Biochemist: What surface of the target does this minibinder cover?

Structural biologist: A patch of strands, helices and loops on phosphoribosylanthranilate isomerase from Cohnella, where aromatic and aliphatic side chains lie among charged ones. All structures and binding outcomes here are computed, not measured.

Biochemist: The target sequence is: MTQNLFNTFIILASRLNQDLNITPLLYGSLGLELITNSQLNPQDIDVLIPEEFIQERWNDLFTLMTVLGYTLIDLREHEFLNDKIRVAFAKIEELNEFAGVDVELVKTLEHKGTEYKLLNLEQYHRVYKRSSIDGYRSIKKNNKDLEKINLIESQLRD

The starting binder is: MKTAHEQLEELEKIMTPEEFRKLEIIVKFRRMMGFTDEELREVFAEVAEAVENGEVGELLKHMM

Does binding survive the binder edits H5->N + D37->E + F44->N intact?

Structural biologist: Yes, it is predicted to stay about the same. In the binder's first helix, H5 rests against target R76, whereas the smaller N5 hydrogen-bonds to target D74, perhaps an even trade. Positions 37 and 44, in the third helix, have no lasting contact before or after. We keep the starting design.

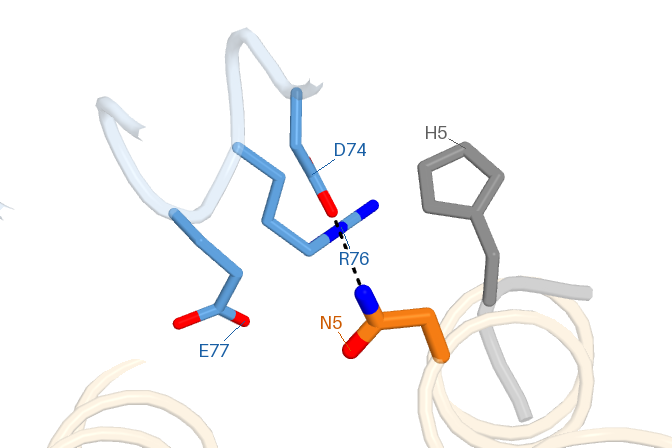
H5->N near target D74, R76 and E77, with the old side chain gray, the new one orange and target residues blue. The close-ups each come from a single predicted structure, whose polar contacts are dashed; a bond that most other predictions lack is treated as absent in the text.

Biochemist: Estimate whether H5->N + I14->L + F44->N improves, impairs or maintains binding.

Structural biologist: It likely maintains it. Binder N5 again bonds to target D74, this time also touching R76, while positions 14 and 44 stay off the interface. Binder K28 loses its salt bridge to target E77 in both variants, which may offset the new bond. The start remains our reference.

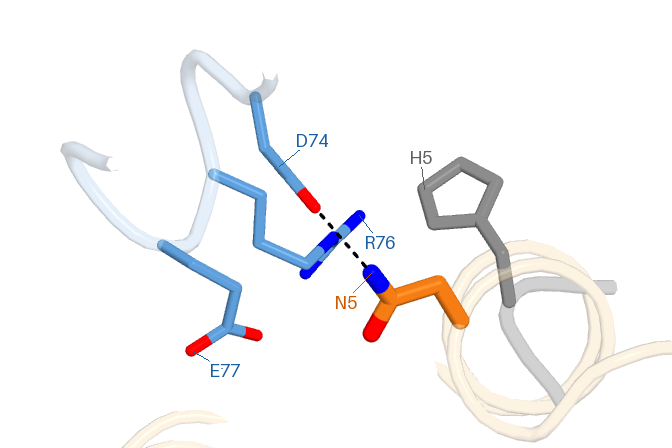
H5->N beside target D74, R76 and E77.

Biochemist: Rate M33->Q + F35->W: helps, hurts or neutral?

Structural biologist: It helps greatly in the prediction, and becomes the best design so far. At the end of the binder's second helix, M33 lies against target Y128, with a backbone bond to K148. Q33 keeps the Y128 contact, packs against Y27 and hydrogen-bonds to Y27 and S131. In the following loop, F35 only leans on target D145, whereas W35, whose ring carries a donor, hydrogen-bonds to it. Both edits plausibly satisfy polar groups, but this variant cannot divide the credit.

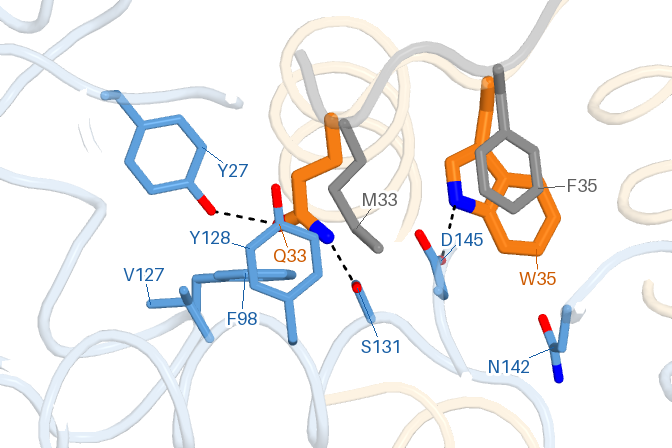
M33->Q + F35->W among target Y27, Y128, S131 and D145.

Biochemist: Does binding survive R30->N + K61->L intact?

Structural biologist: Yes, the model sees little change, and neither edit is kept. Binder R30, in the second helix, bonds to the backbone of target S131 and packs against S131 and I133. The shorter N30 only grazes S131, so those contacts seem dispensable. Position 61 has no steady partner either way.

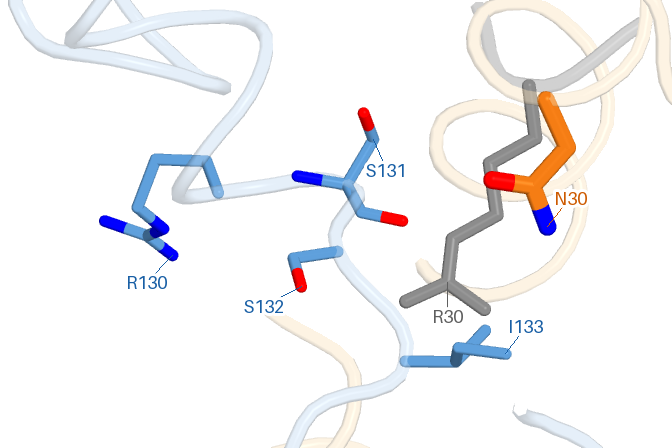
R30->N next to target S131, S132 and I133.

Biochemist: Would E9->D + L59->V improve, impair or maintain binding?

Structural biologist: It likely improves it, and both edits carry forward. Binder E9 has no regular contact, but D9 forms a salt bridge with target R76, perhaps because the shorter side chain holds its charge in a better place. In the fourth helix, V59 settles against target Y136, which L59 no longer reliably reaches. Either could contribute.

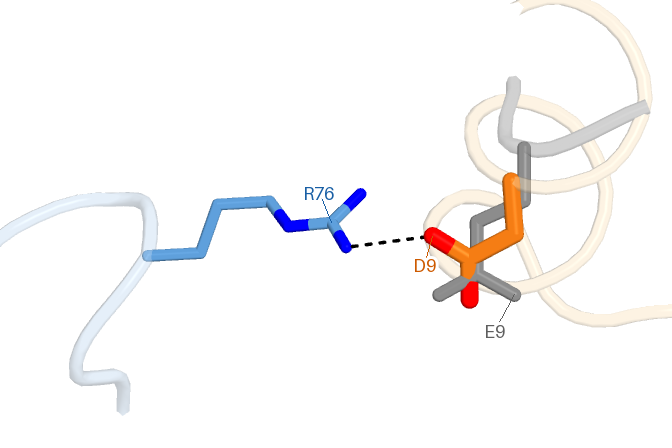
E9->D with target R76.

Biochemist: How do you rate D9->E + Q33->M?

Structural biologist: It hurts badly, by prediction, so both reversions are dropped. Binder E9 loses the bridge to target R76. M33 packs against target Y27, F98, V127 and Y128, but cannot make glutamine's hydrogen bonds to Y27 and the V127 backbone. Extra packing apparently fails to repay the polar losses at the two sites.

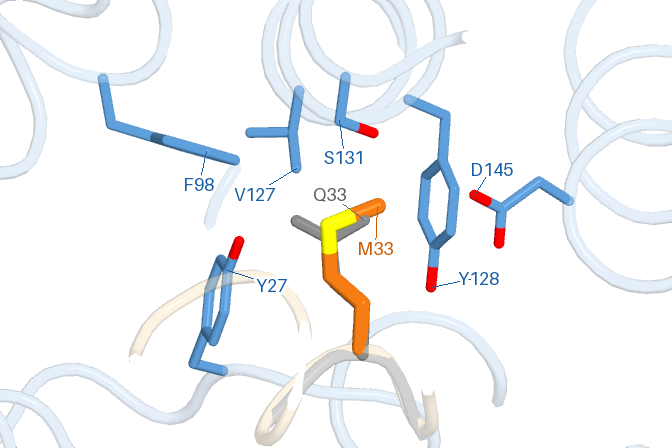
Q33->M among target Y27, F98, V127 and Y128.

Biochemist: Does binding come through E42->F + M64->Y intact?

Structural biologist: No, it is predicted to weaken, and we keep neither edit. Binder E42 just brushes target K141, while F42 packs against Y136. At the binder's tail, Y64 retains methionine's contact with target E97, adds a hydrogen bond to it and shifts a backbone bond from K129 to R130. These look like gains, so the contacts don't explain the decline.

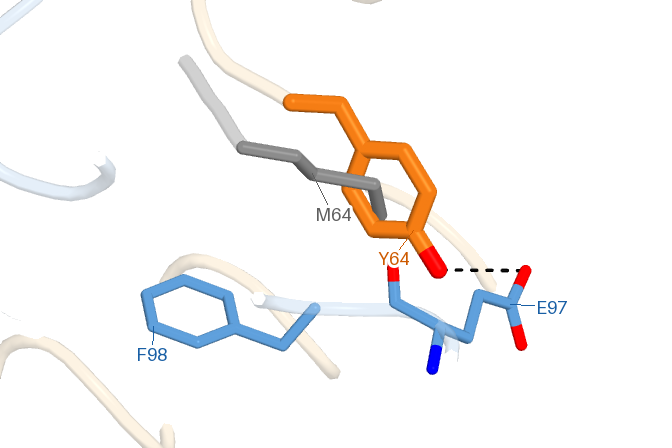
M64->Y beside target E97 and F98.

Biochemist: What is your estimate for K28->I + Q33->H + E55->R?

Structural biologist: It likely impairs binding severely, and is set aside. The model cannot place this binder reliably, so I can only describe what is removed. Binder K28 makes a salt bridge with target E77, bonds to the backbones of E77 and F89, and packs against A90. Isoleucine has no charge or side-chain donor to offer. Histidine may not reproduce Q33's bonds, while E55 hardly meets target Y136. No single edit can be blamed.

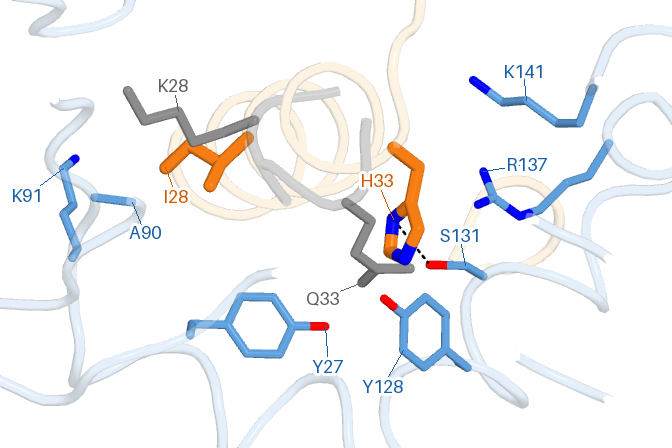
Q33->H + K28->I with target Y27, A90, K91 and Y128.

Biochemist: Does L8->Q + E19->Q + R30->Y help, hurt or do neither?

Structural biologist: It is predicted to help, giving a new best design so far. Binder R30 gives up a bond to the backbone of target S132, and Y30 packs against target F98, ring against ring. Q8 largely withdraws from target R76, which L8 touches, and position 19 stays out of contact. Elsewhere, binder H5 and K28 gain hydrogen bonds to target E77 and H78, respectively. The aromatic contact is a plausible cause, but is not tested alone.

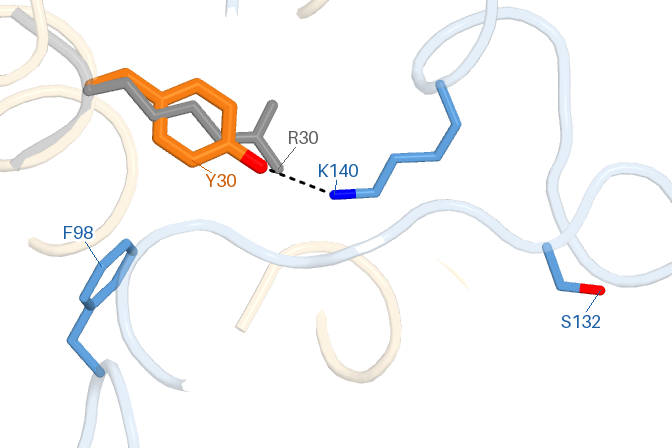
R30->Y near target F98, S132 and K140.

Biochemist: Does binding survive F29->Y + K61->L?

Structural biologist: No, predicted binding falls sharply, with no dependable arrangement of the complex, and the variant is discarded. Binder F29, in the second helix, nestles among target Y27, L48, E94, L95 and F98. An added hydroxyl may be too bulky or polar for that largely hydrophobic site. K61->L appears earlier in a neutral variant, which points suspicion at the tyrosine.

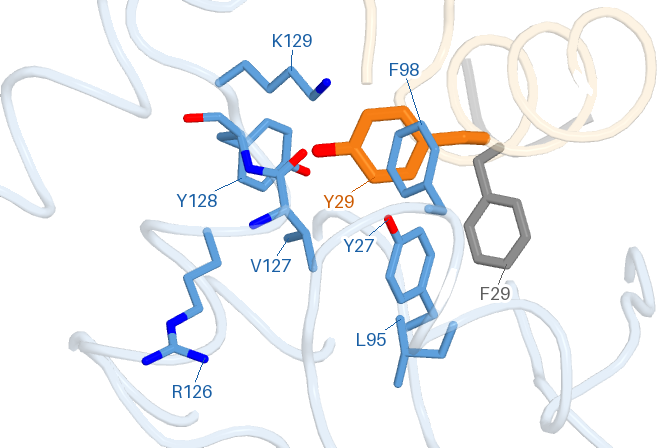
F29->Y laid onto the earlier design's pose, with target Y27, L95, F98 and V127.

Biochemist: Estimate the effect of F29->Y + V43->R.

Structural biologist: It likely impairs binding heavily, again without a trustworthy placement, so nothing carries forward. Binder V43 has no stable target contact to lose, although arginine could disturb its helix. The same result with different companion edits strengthens the inference that the pocket around binder F29 disfavors a hydroxyl.

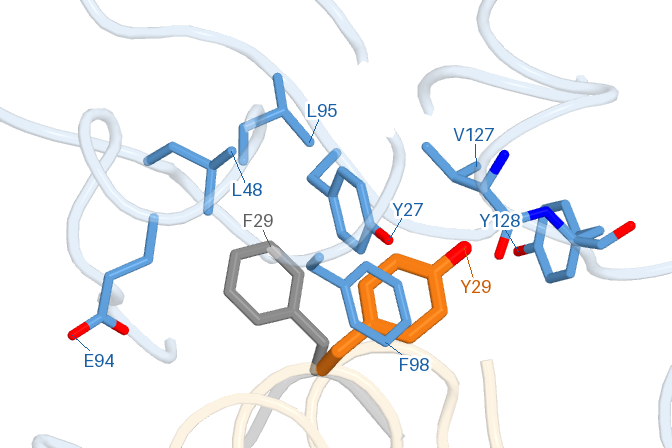
F29->Y superimposed on the earlier design's pose, among target Y27, L48, E94, L95 and F98.

Biochemist: Rate I26->Q + E39->A + E42->Y.

Structural biologist: It is predicted to hurt greatly, leaving the binder's position uncertain, and is dropped. Binder E39 lies against target K144, and alanine removes both its reach and its complementary charge. I26 only skims target F98, and E42 has no steady partner. Such modest contacts hardly explain the loss; I26 might also support the binder's own fold.

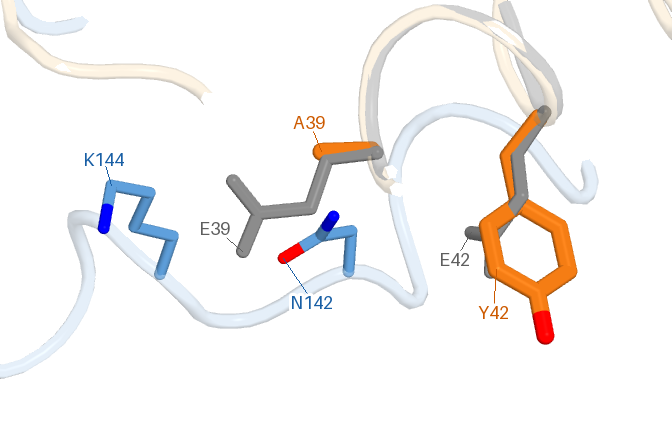
E42->Y + E39->A laid onto the earlier design's pose, near target N142 and K144.

Biochemist: Is binding intact after H5->N + D9->E?

Structural biologist: No, it weakens in the model, so H5 and D9 stay. Binder H5 packs against target R76 and bonds to E77, whereas N5 scarcely reaches D74. E9 loses aspartate's salt bridge to R76, and a new one from binder E24 apparently doesn't compensate. Variants carrying N5 are neutral earlier, so position 9 is the likelier cause, although H5 now has more to lose.

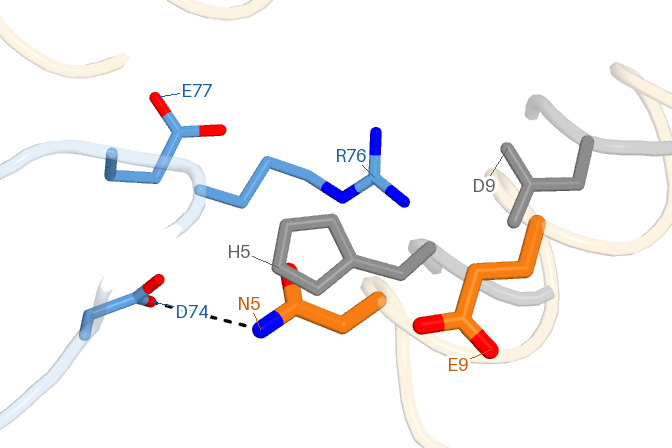
H5->N + D9->E beside target D74, R76 and E77.

Biochemist: Should Q33->M + M64->V improve, impair or maintain binding?

Structural biologist: It likely impairs it by a wide margin, and is not kept. Binder M33 touches more of the target, including F98 and V127, but forfeits glutamine's hydrogen bonds to Y27 and D145. The shorter V64 keeps target F98 and loses E97. Here the large drop comes with D9 in place, which suggests that position 33 matters in its own right.

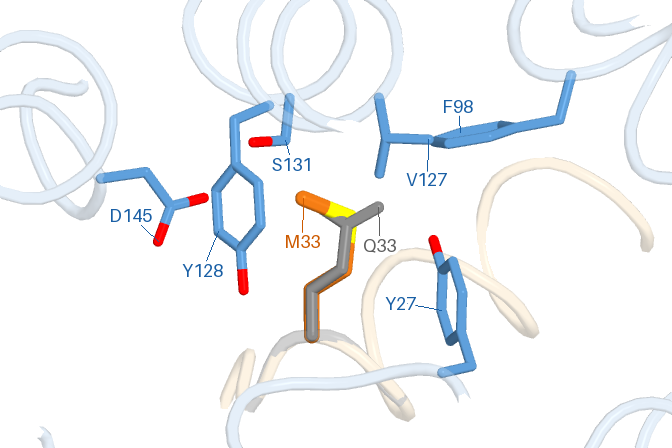
Q33->M surrounded by target Y27, F98, Y128, S131 and D145.

Biochemist: W35->Y + H62->R: helps, hurts or neutral?

Structural biologist: It hurts, according to the prediction, and we retain the best design so far. Binder W35 packs against target K144, while the smaller Y35 makes only glancing contact with N142 and D145. Binder E39 loses K144 too. Position 62 has no consistent contact with either side chain, so losing the broad tryptophan ring is the likelier explanation.

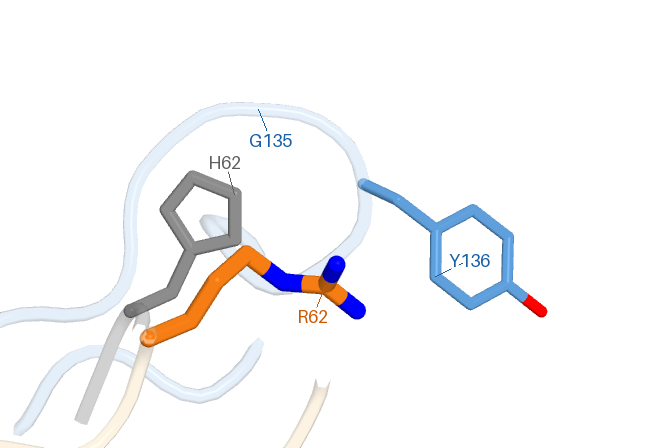
H62->R near target G135 and Y136.

Biochemist: Does binding withstand Q19->E + Q33->M?

Structural biologist: No, it is predicted to weaken greatly, and neither edit stays. Binder M33 again trades the bonds to target Y27 and D145 for wider packing, and binder E46 loses its bridge to target R137. Position 19 stays clear of the target. Every return to methionine fares far worse whatever accompanies it, so glutamine's polar amide appears to be what this site needs.

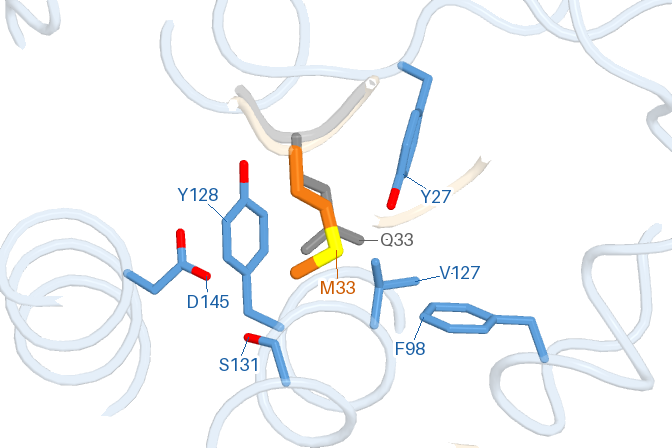
Q33->M with target Y27, V127, Y128 and D145.

Biochemist: Which design comes out best overall?

Structural biologist: The one combining L8->Q + E9->D + E19->Q + R30->Y + M33->Q + F35->W + L59->V. It is predicted to bind far better than the start, with a confidently modelled interface.

Its sequence is: MKTAHEQQDELEKIMTPEQFRKLEIIVKFYRMQGWTDEELREVFAEVAEAVENGEVGEVLKHMM

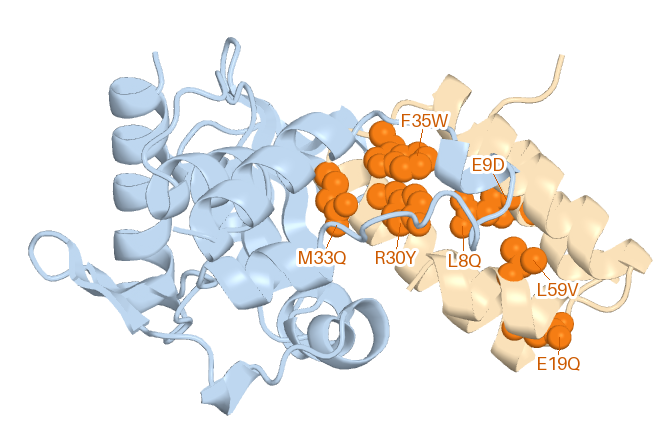
The whole final complex, with the target pale blue, the binder pale orange and side chains that differ from the start as orange spheres.

Biochemist: So what does this target want from a binder?

Structural biologist: The predictions favor a second helix that mixes hydrophobic packing with well-placed polar groups. Binder F29 fills the pocket around target Y27, L48, L95 and F98, with M32 against the neighboring strands and I25 and Y30 against F98. Binder Q33 supplies hydrogen bonds to target Y27 and D145, and the large ring of W35 covers target K144.

Around that center, the models favor complementary charges: binder K28 and R31 with target E77, R21 with target E97, the short D9 with target R76, and E46 and E49 with target R137. Several of these are never tested individually.

The predictions argue most strongly against methionine at binder position 33 and tyrosine at 29, and more tentatively against glutamate at 9, a smaller ring at 35 or removing the lysine at 28. Extra packing is no safe substitute for a hydrogen bond on this surface.